User: The target is a DUF1330 domain-containing protein.

Target sequence: MAVHLISSIDVDDEAGYEEFHERSEALVSNHGGRYLVIGGETSVLRGDWSPQRLTLIQFDDADSVEAMFDSDEFARLRELAAGTVQGNLVRVDDDEVPAKQRSRTPSGTRRGPSAR

Starting binder: SYLILLDVYVRRDKKGERYVYLGIILYKDGEYVGSKLVIFQVSDDDTKSEIKIKILKRIAESLIKILSQ

Modelled complex:
Amino acid sequence: MAVHLISSIDVDDEAGYEEFHERSEALVSNHGGRYLVIGGETSVLRGDWSPQRLTLIQFDDADSVEAMFDSDEFARLRELAAGTVQGNLVRVDDDEVPAKQRSRTPSGTRRGPSAR
Amino acid sequence: SYLILLDVYVRRDKKGERYVYLGIILYKDGEYVGSKLVIFQVSDDDTKSEIKIKILKRIAESLIKILSQ
Repeated sequence: MAVHLISSIDVDDEAGYEEFHERSEALVSNHGGRYLVIGGETSVLRGDWSPQRLTLIQFDDADSVEAMFDSDEFARLRELAAGTVQGNLVRVDDDEVPAKQRSRTPSGTRRGPSAR
Repeated sequence: SYLILLDVYVRRDKKGERYVYLGIILYKDGEYVGSKLVIFQVSDDDTKSEIKIKILKRIAESLIKILSQ
């Protein structure tokens, strides 16, 4: 069962980002992950949030992701990130959509524009 | 190399309920790969950070679907 990670990254320190990126790639590869979309430039037309880069990573299973998150290498990477980049790293699981509000509302109990 | 175009905005419907409109277009090496439009409701209690997380999850799901075509 594949597990995905999506990250948004705003770079504060371009030189530090190169090290962060290299270490991130090594860490992901060491735990069996692969990049599906690597640091693509984004362009945001509206809204308050304008991420600079988005990255999508795939792992074969949740155990691999959890092992990576528990590793000393991930802890070091988070320390490096704290002065270098800002953003989010979000785990995306398979099917979290509530049965009565598929595709429109990822949070339970909310309704979408479709039939109620 | 990838380019991701995002059109993200929040609107209230006539009942006062708040929705995120999320348009996504993916290019690879300058060539169009696919696109998705996602509309989902958010709570007035959701913080900006919580809404970002929800948007990120929807972007990920959309990219996975685009890449699976």

Every structure and outcome here is computed, with nothing measured in a lab.

Binder K48, in the helix, only grazes target D48. If I introduce K48M, does binding go down?

Model: No, predicted binding holds steady. M48 finds no lasting target contact, and the pose shifts. The starting binder remains the template, the design each new variant is built on and compared with.

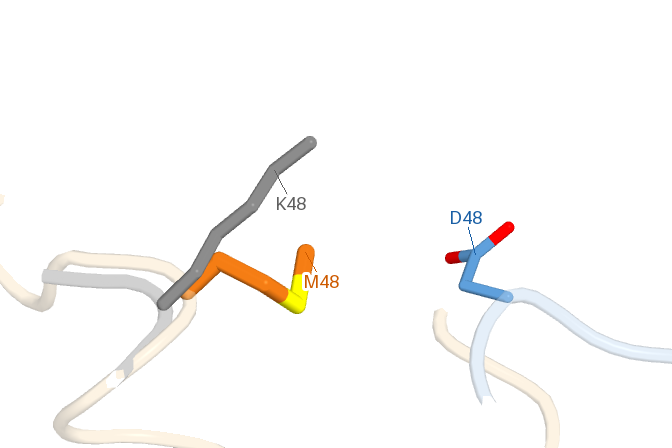
K48M near target D48, with the old side chain gray, the new one orange and target residues blue. These views use one predicted model apiece and draw its polar contacts as dashes; the text follows the consensus of the predictions, so the two can differ.

User: Binder E61, also in the helix, brushes target V92. Suppose E61V were introduced. What would happen to binding?

Model: It would likely improve, so E61V enters the template. In a shifted pose, V61 lightly touches target V92, E96, V97 and P98. Valine may suit this largely nonpolar patch better, and it removes a negative charge near target E96.

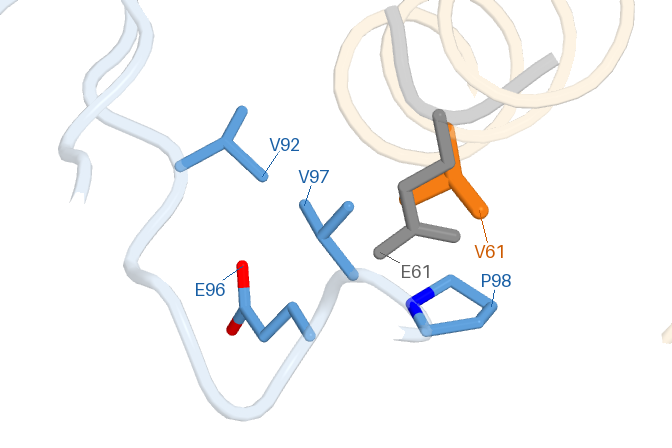
E61V with target V92, E96, V97 and P98.

User: Binder V8, in the first strand, shares a backbone hydrogen bond with target G47. Is binding preserved in V8L?

Model: Yes, it is predicted to be essentially preserved, and the template stays. Leucine keeps the same bond, which needs no side-chain atoms, and its extra bulk adds no contact.

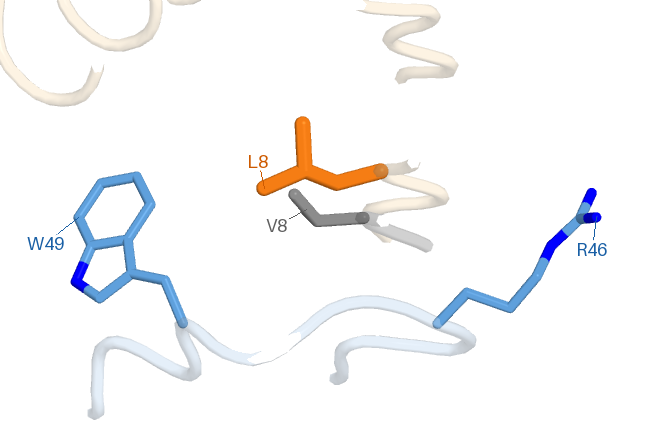
V8L with target R46 and W49.

User: Binder K57 rests on target V90 and V92 and forms a salt bridge with E96. Is K57R worth synthesizing for tighter binding?

Model: Probably not; predicted binding looks unchanged, so K57 stays. Arginine retains the salt bridge and exchanges the packing for a hydrogen bond to the backbone of target R91, perhaps an even trade.

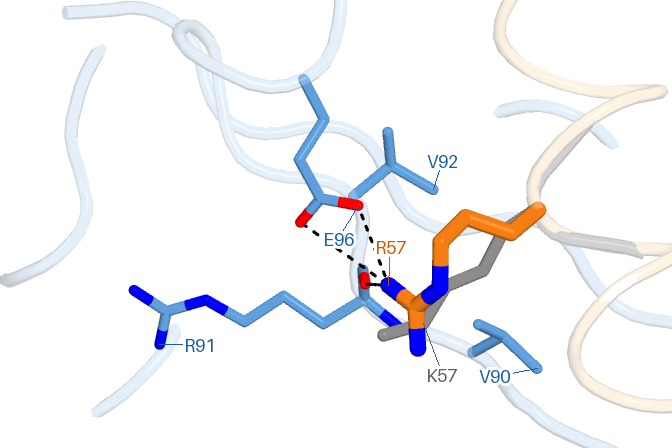
K57R with target V90, R91, V92 and E96.

User: Binder A60 sits in the helix against target I6. Does binding go down with A60M?

Model: Yes, it is predicted to drop sharply, and A60 stays. No reliable bound arrangement emerges, so there are no new contacts to interpret. Methionine is probably too large for the space between the helix and the target's sheet.

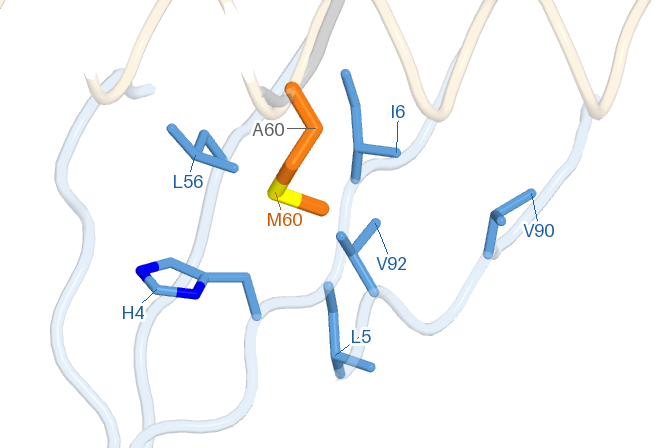
A60M laid onto the template's pose, with target H4, L5, I6, L56, V90 and V92.

User: Binder I53, earlier in the helix, leans on target V90. What would I53Y do to binding?

Model: It would probably weaken, so I53 stays. Tyrosine still meets target V90, but binder K57 loses its packing against target V92. The larger ring may disturb how the helix sits.

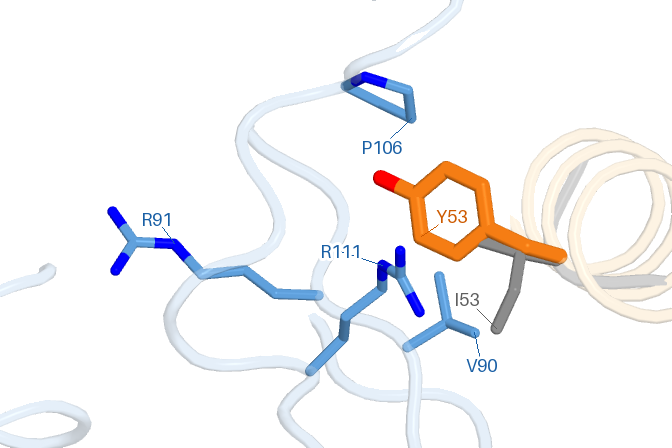
I53Y with target V90, R91, P106 and R111.

User: Binder K52 lies against target W49, and binder I53 against target V90. Is binding preserved in K52F/I53D?

Model: No, predicted binding is reduced, and neither substitution is kept. Both contacts persist, and D53 adds a hydrogen bond to target N88. Placing a charge against nonpolar V90 may cost more than that bond returns, though neither substitution is tested alone.

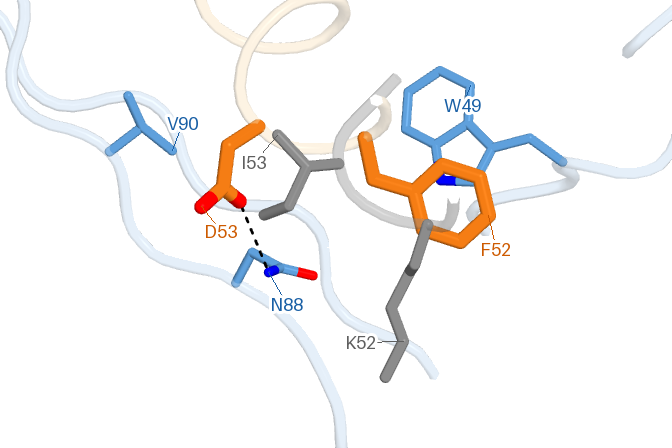
K52F/I53D with target W49, N88 and V90.

User: Binder Y9, in the first strand, contacts target R46. Is Y9L worth making if I want tighter binding?

Model: Probably not; computed binding is about the same, and the template stays. Leucine also reaches R46. As the pose shifts, binder V8 gains a backbone hydrogen bond with target R46 while binder D7 leaves target L45, so gains and losses may cancel.

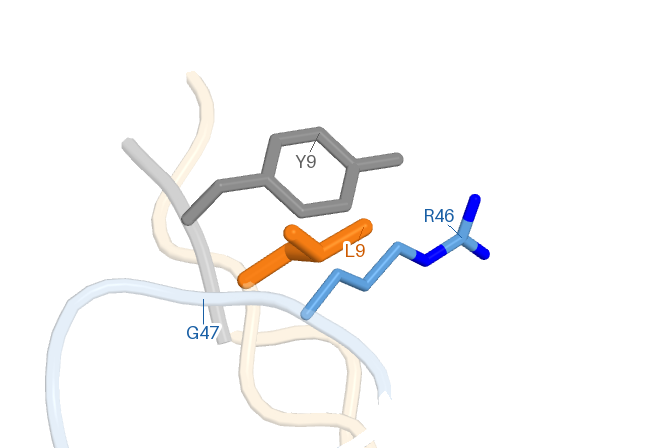
Y9L with target R46 and G47.

User: Binder L56 nestles among target I6, W49, N88 and V90, while binder V61 skims target V92, E96, V97 and P98. If I introduce L56Y/V61Q, does binding go down?

Model: Yes, it is expected to drop, so both are left out. Y56 hydrogen-bonds to target S8, W49 and N88 but loses I6, and Q61 bonds to the backbone of target E96. Binder I59 also comes away from target L54. The polar bonds may not repay the disturbed hydrophobic packing, although either substitution could be responsible.

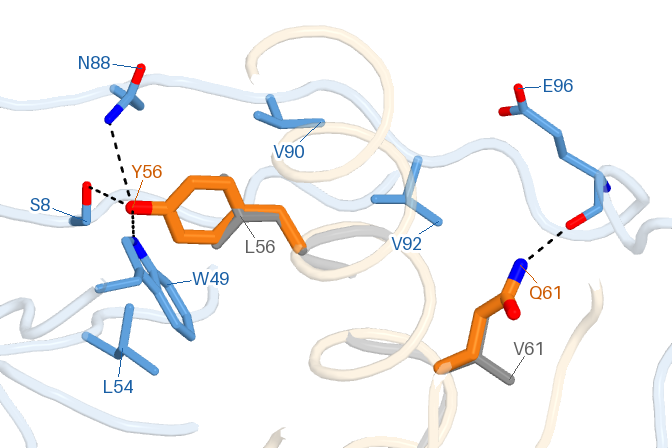
L56Y/V61Q with target S8, W49, L54, N88, V90, V92 and E96.

User: Binder K52 touches target W49, and binder A60 touches target I6. Suppose K52H/A60K were introduced. How would binding respond?

Model: It would probably weaken greatly, so the template stays. H52 keeps the W49 contact, while K60 presses against target H4, I6, L56 and V92 and forms a salt bridge with D94. The pose shifts, and binder I59 loses target I6. Together with A60M, this suggests crowding at position 60, though K52H may contribute.

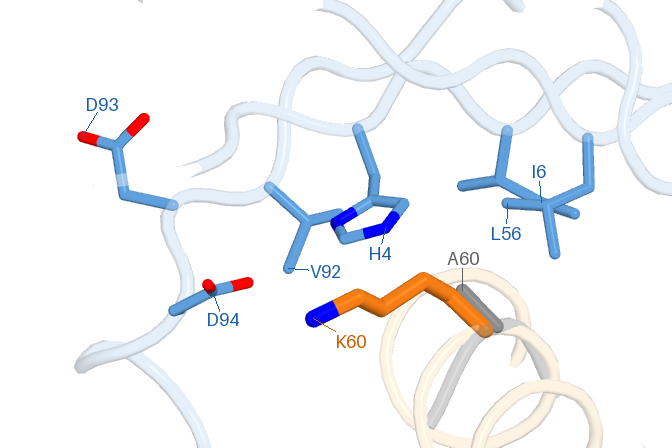
A60K with target H4, I6, L56, V92, D93 and D94.

User: Binder D7 rests on target L45 and forms a salt bridge with R46. Is binding preserved in the D7H variant?

Model: Yes, modelled binding is essentially preserved, and D7 stays. Histidine lies against target R46 instead, and binder V8 gains a backbone hydrogen bond to that residue. The salt bridge appears replaceable.

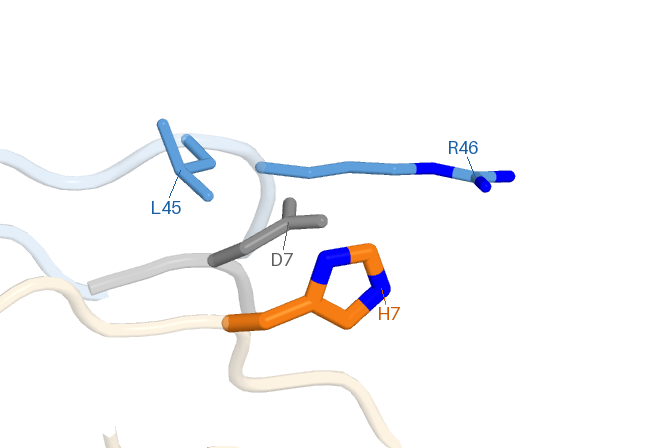
D7H with target L45 and R46.

User: Returning to binder Y9, against target R46, is Y9F worth synthesizing for tighter binding?

Model: Probably not; the prediction barely moves, and the template is unchanged. Phenylalanine keeps the R46 contact, suggesting that the tyrosine hydroxyl contributes little.

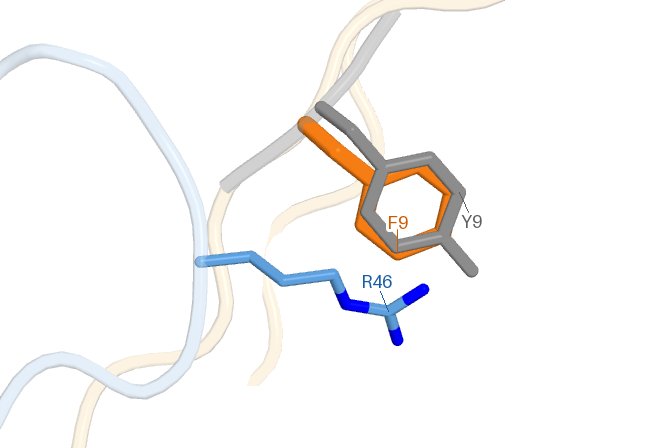
Y9F with target R46.

User: Binder V8 has its backbone hydrogen bond with target G47. If I introduce V8N, does binding go down?

Model: No, predicted binding goes up, and V8N joins E61V in the template. N8 pairs its backbone with target R46 and hydrogen-bonds to the backbone of target W49, while binder L6 gains contact with target P51. Since leucine makes no difference here, the likely benefit is a polar side chain that can engage this target loop.

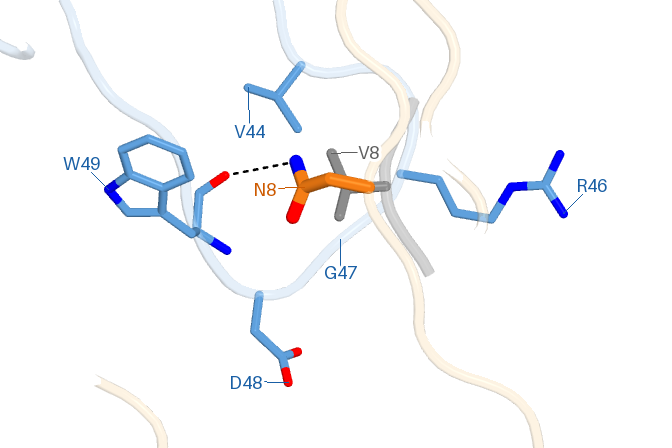
V8N with target V44, R46, G47, D48 and W49.

User: Binder K36, in the third strand, has no consistent target contact. What would happen to binding with K36F?

Model: Probably little change at all, so K36 stays. In the model, F36 meets target Q101 and binder R58 meets target V97, but these peripheral contacts seem to add little.

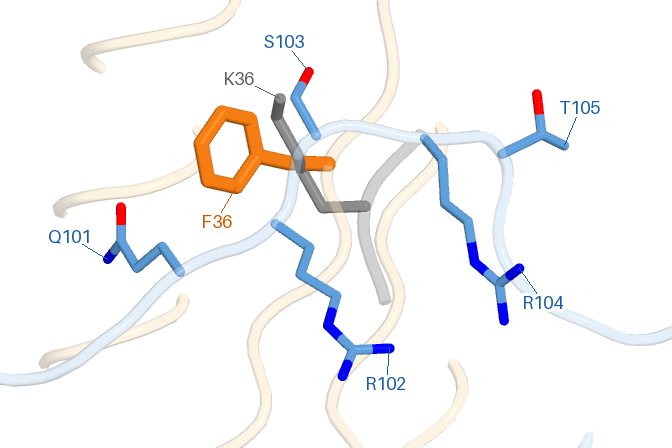
K36F with target Q101, R102, S103, R104 and T105.

User: Binder Y9 lies against target R46, and binder L37, in the third strand, grazes target R102. Is binding preserved in Y9E/L37N?

Model: It is predicted to be preserved and improved, so both enter the template. E9 only brushes target R46 and G47, and N37 has no lasting target contact, so the contacts do not explain the gain. Glutamate may favor the positive charge of R46, or asparagine may suit an exposed site, but neither can be credited alone.

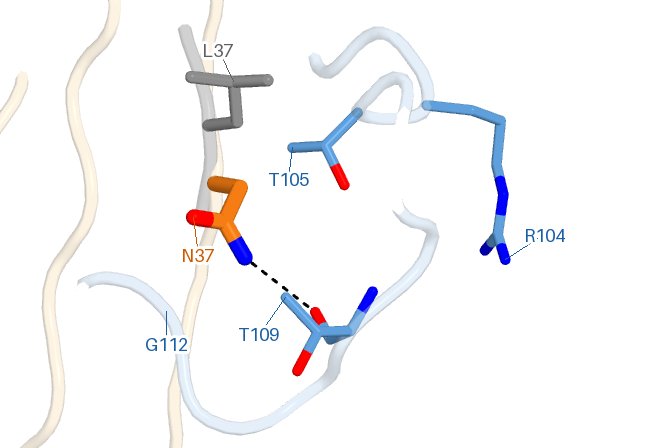
L37N with target R104, T105, T109 and G112.

User: Binder Y2 rests on target V37, hydrogen-bonds to the L36 backbone and pairs backbones with E41. Binder Y19, in the second strand, makes no stable target contact. Is Y2S/Y19K worth synthesizing for tighter binding?

Model: Probably not; predicted binding looks unchanged, and neither is kept. S2 retains only the backbone pairing with target E41, and K19 remains uninvolved. That pairing may matter more than the ring at position 2.

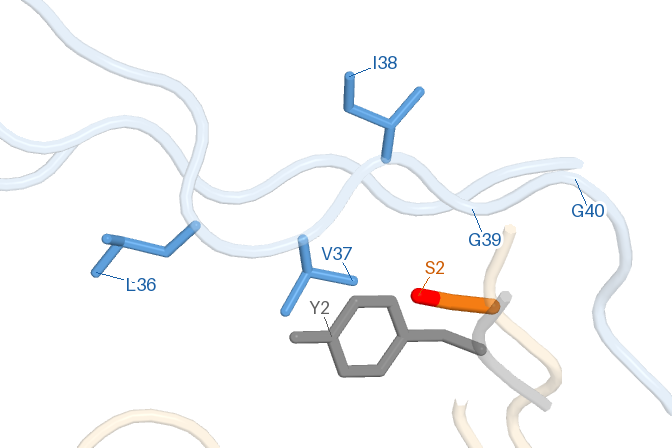
Y2S with target L36, V37, I38, G39 and G40.

User: Which design comes out best overall?

Model: The binder carrying V8N/Y9E/L37N/E61V, which is predicted to bind far better than the starting one.

Final sequence: SYLILLDNEVRRDKKGERYVYLGIILYKDGEYVGSKNVIFQVSDDDTKSEIKIKILKRIAVSLIKILSQ

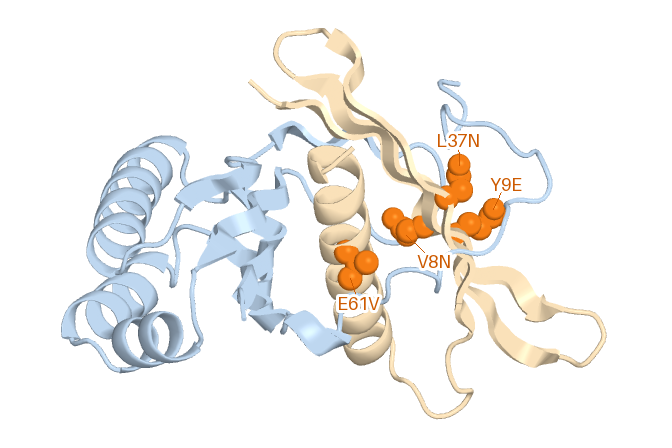
The whole final complex, with the target pale blue, the binder pale orange and the V8N/Y9E/L37N/E61V side chains as orange spheres.

User: What does this target want from a binder?

Model: The predictions favor a strand and a helix working together. Binder positions 2, 4, 6 and 8 pair backbones with the target from E41 to R46, with hydrophobic I4 and L6 adding packing. Asparagine is favored at 8, where it reaches the backbone of target W49. Positions 2, 7 and 9 tolerate other side chains, and E9 with N37 is favored as a pair.

In the helix, binder K52 and I55 cover target W49, while aliphatic I53, L56 and I59 sit on the sheet around target I6, L54 and V90. Binder L63, I64 and L67 extend that nonpolar face. The predictions favor lysine or arginine at 57 for target E96, a small alanine at 60, and valine at 61 beside target V97 and P98.

Above all, they argue against long side chains at 60. Tyrosine at 53 is also disfavored, as are the paired substitutions that put aspartate at 53 or tyrosine at 56, despite their added hydrogen bonds.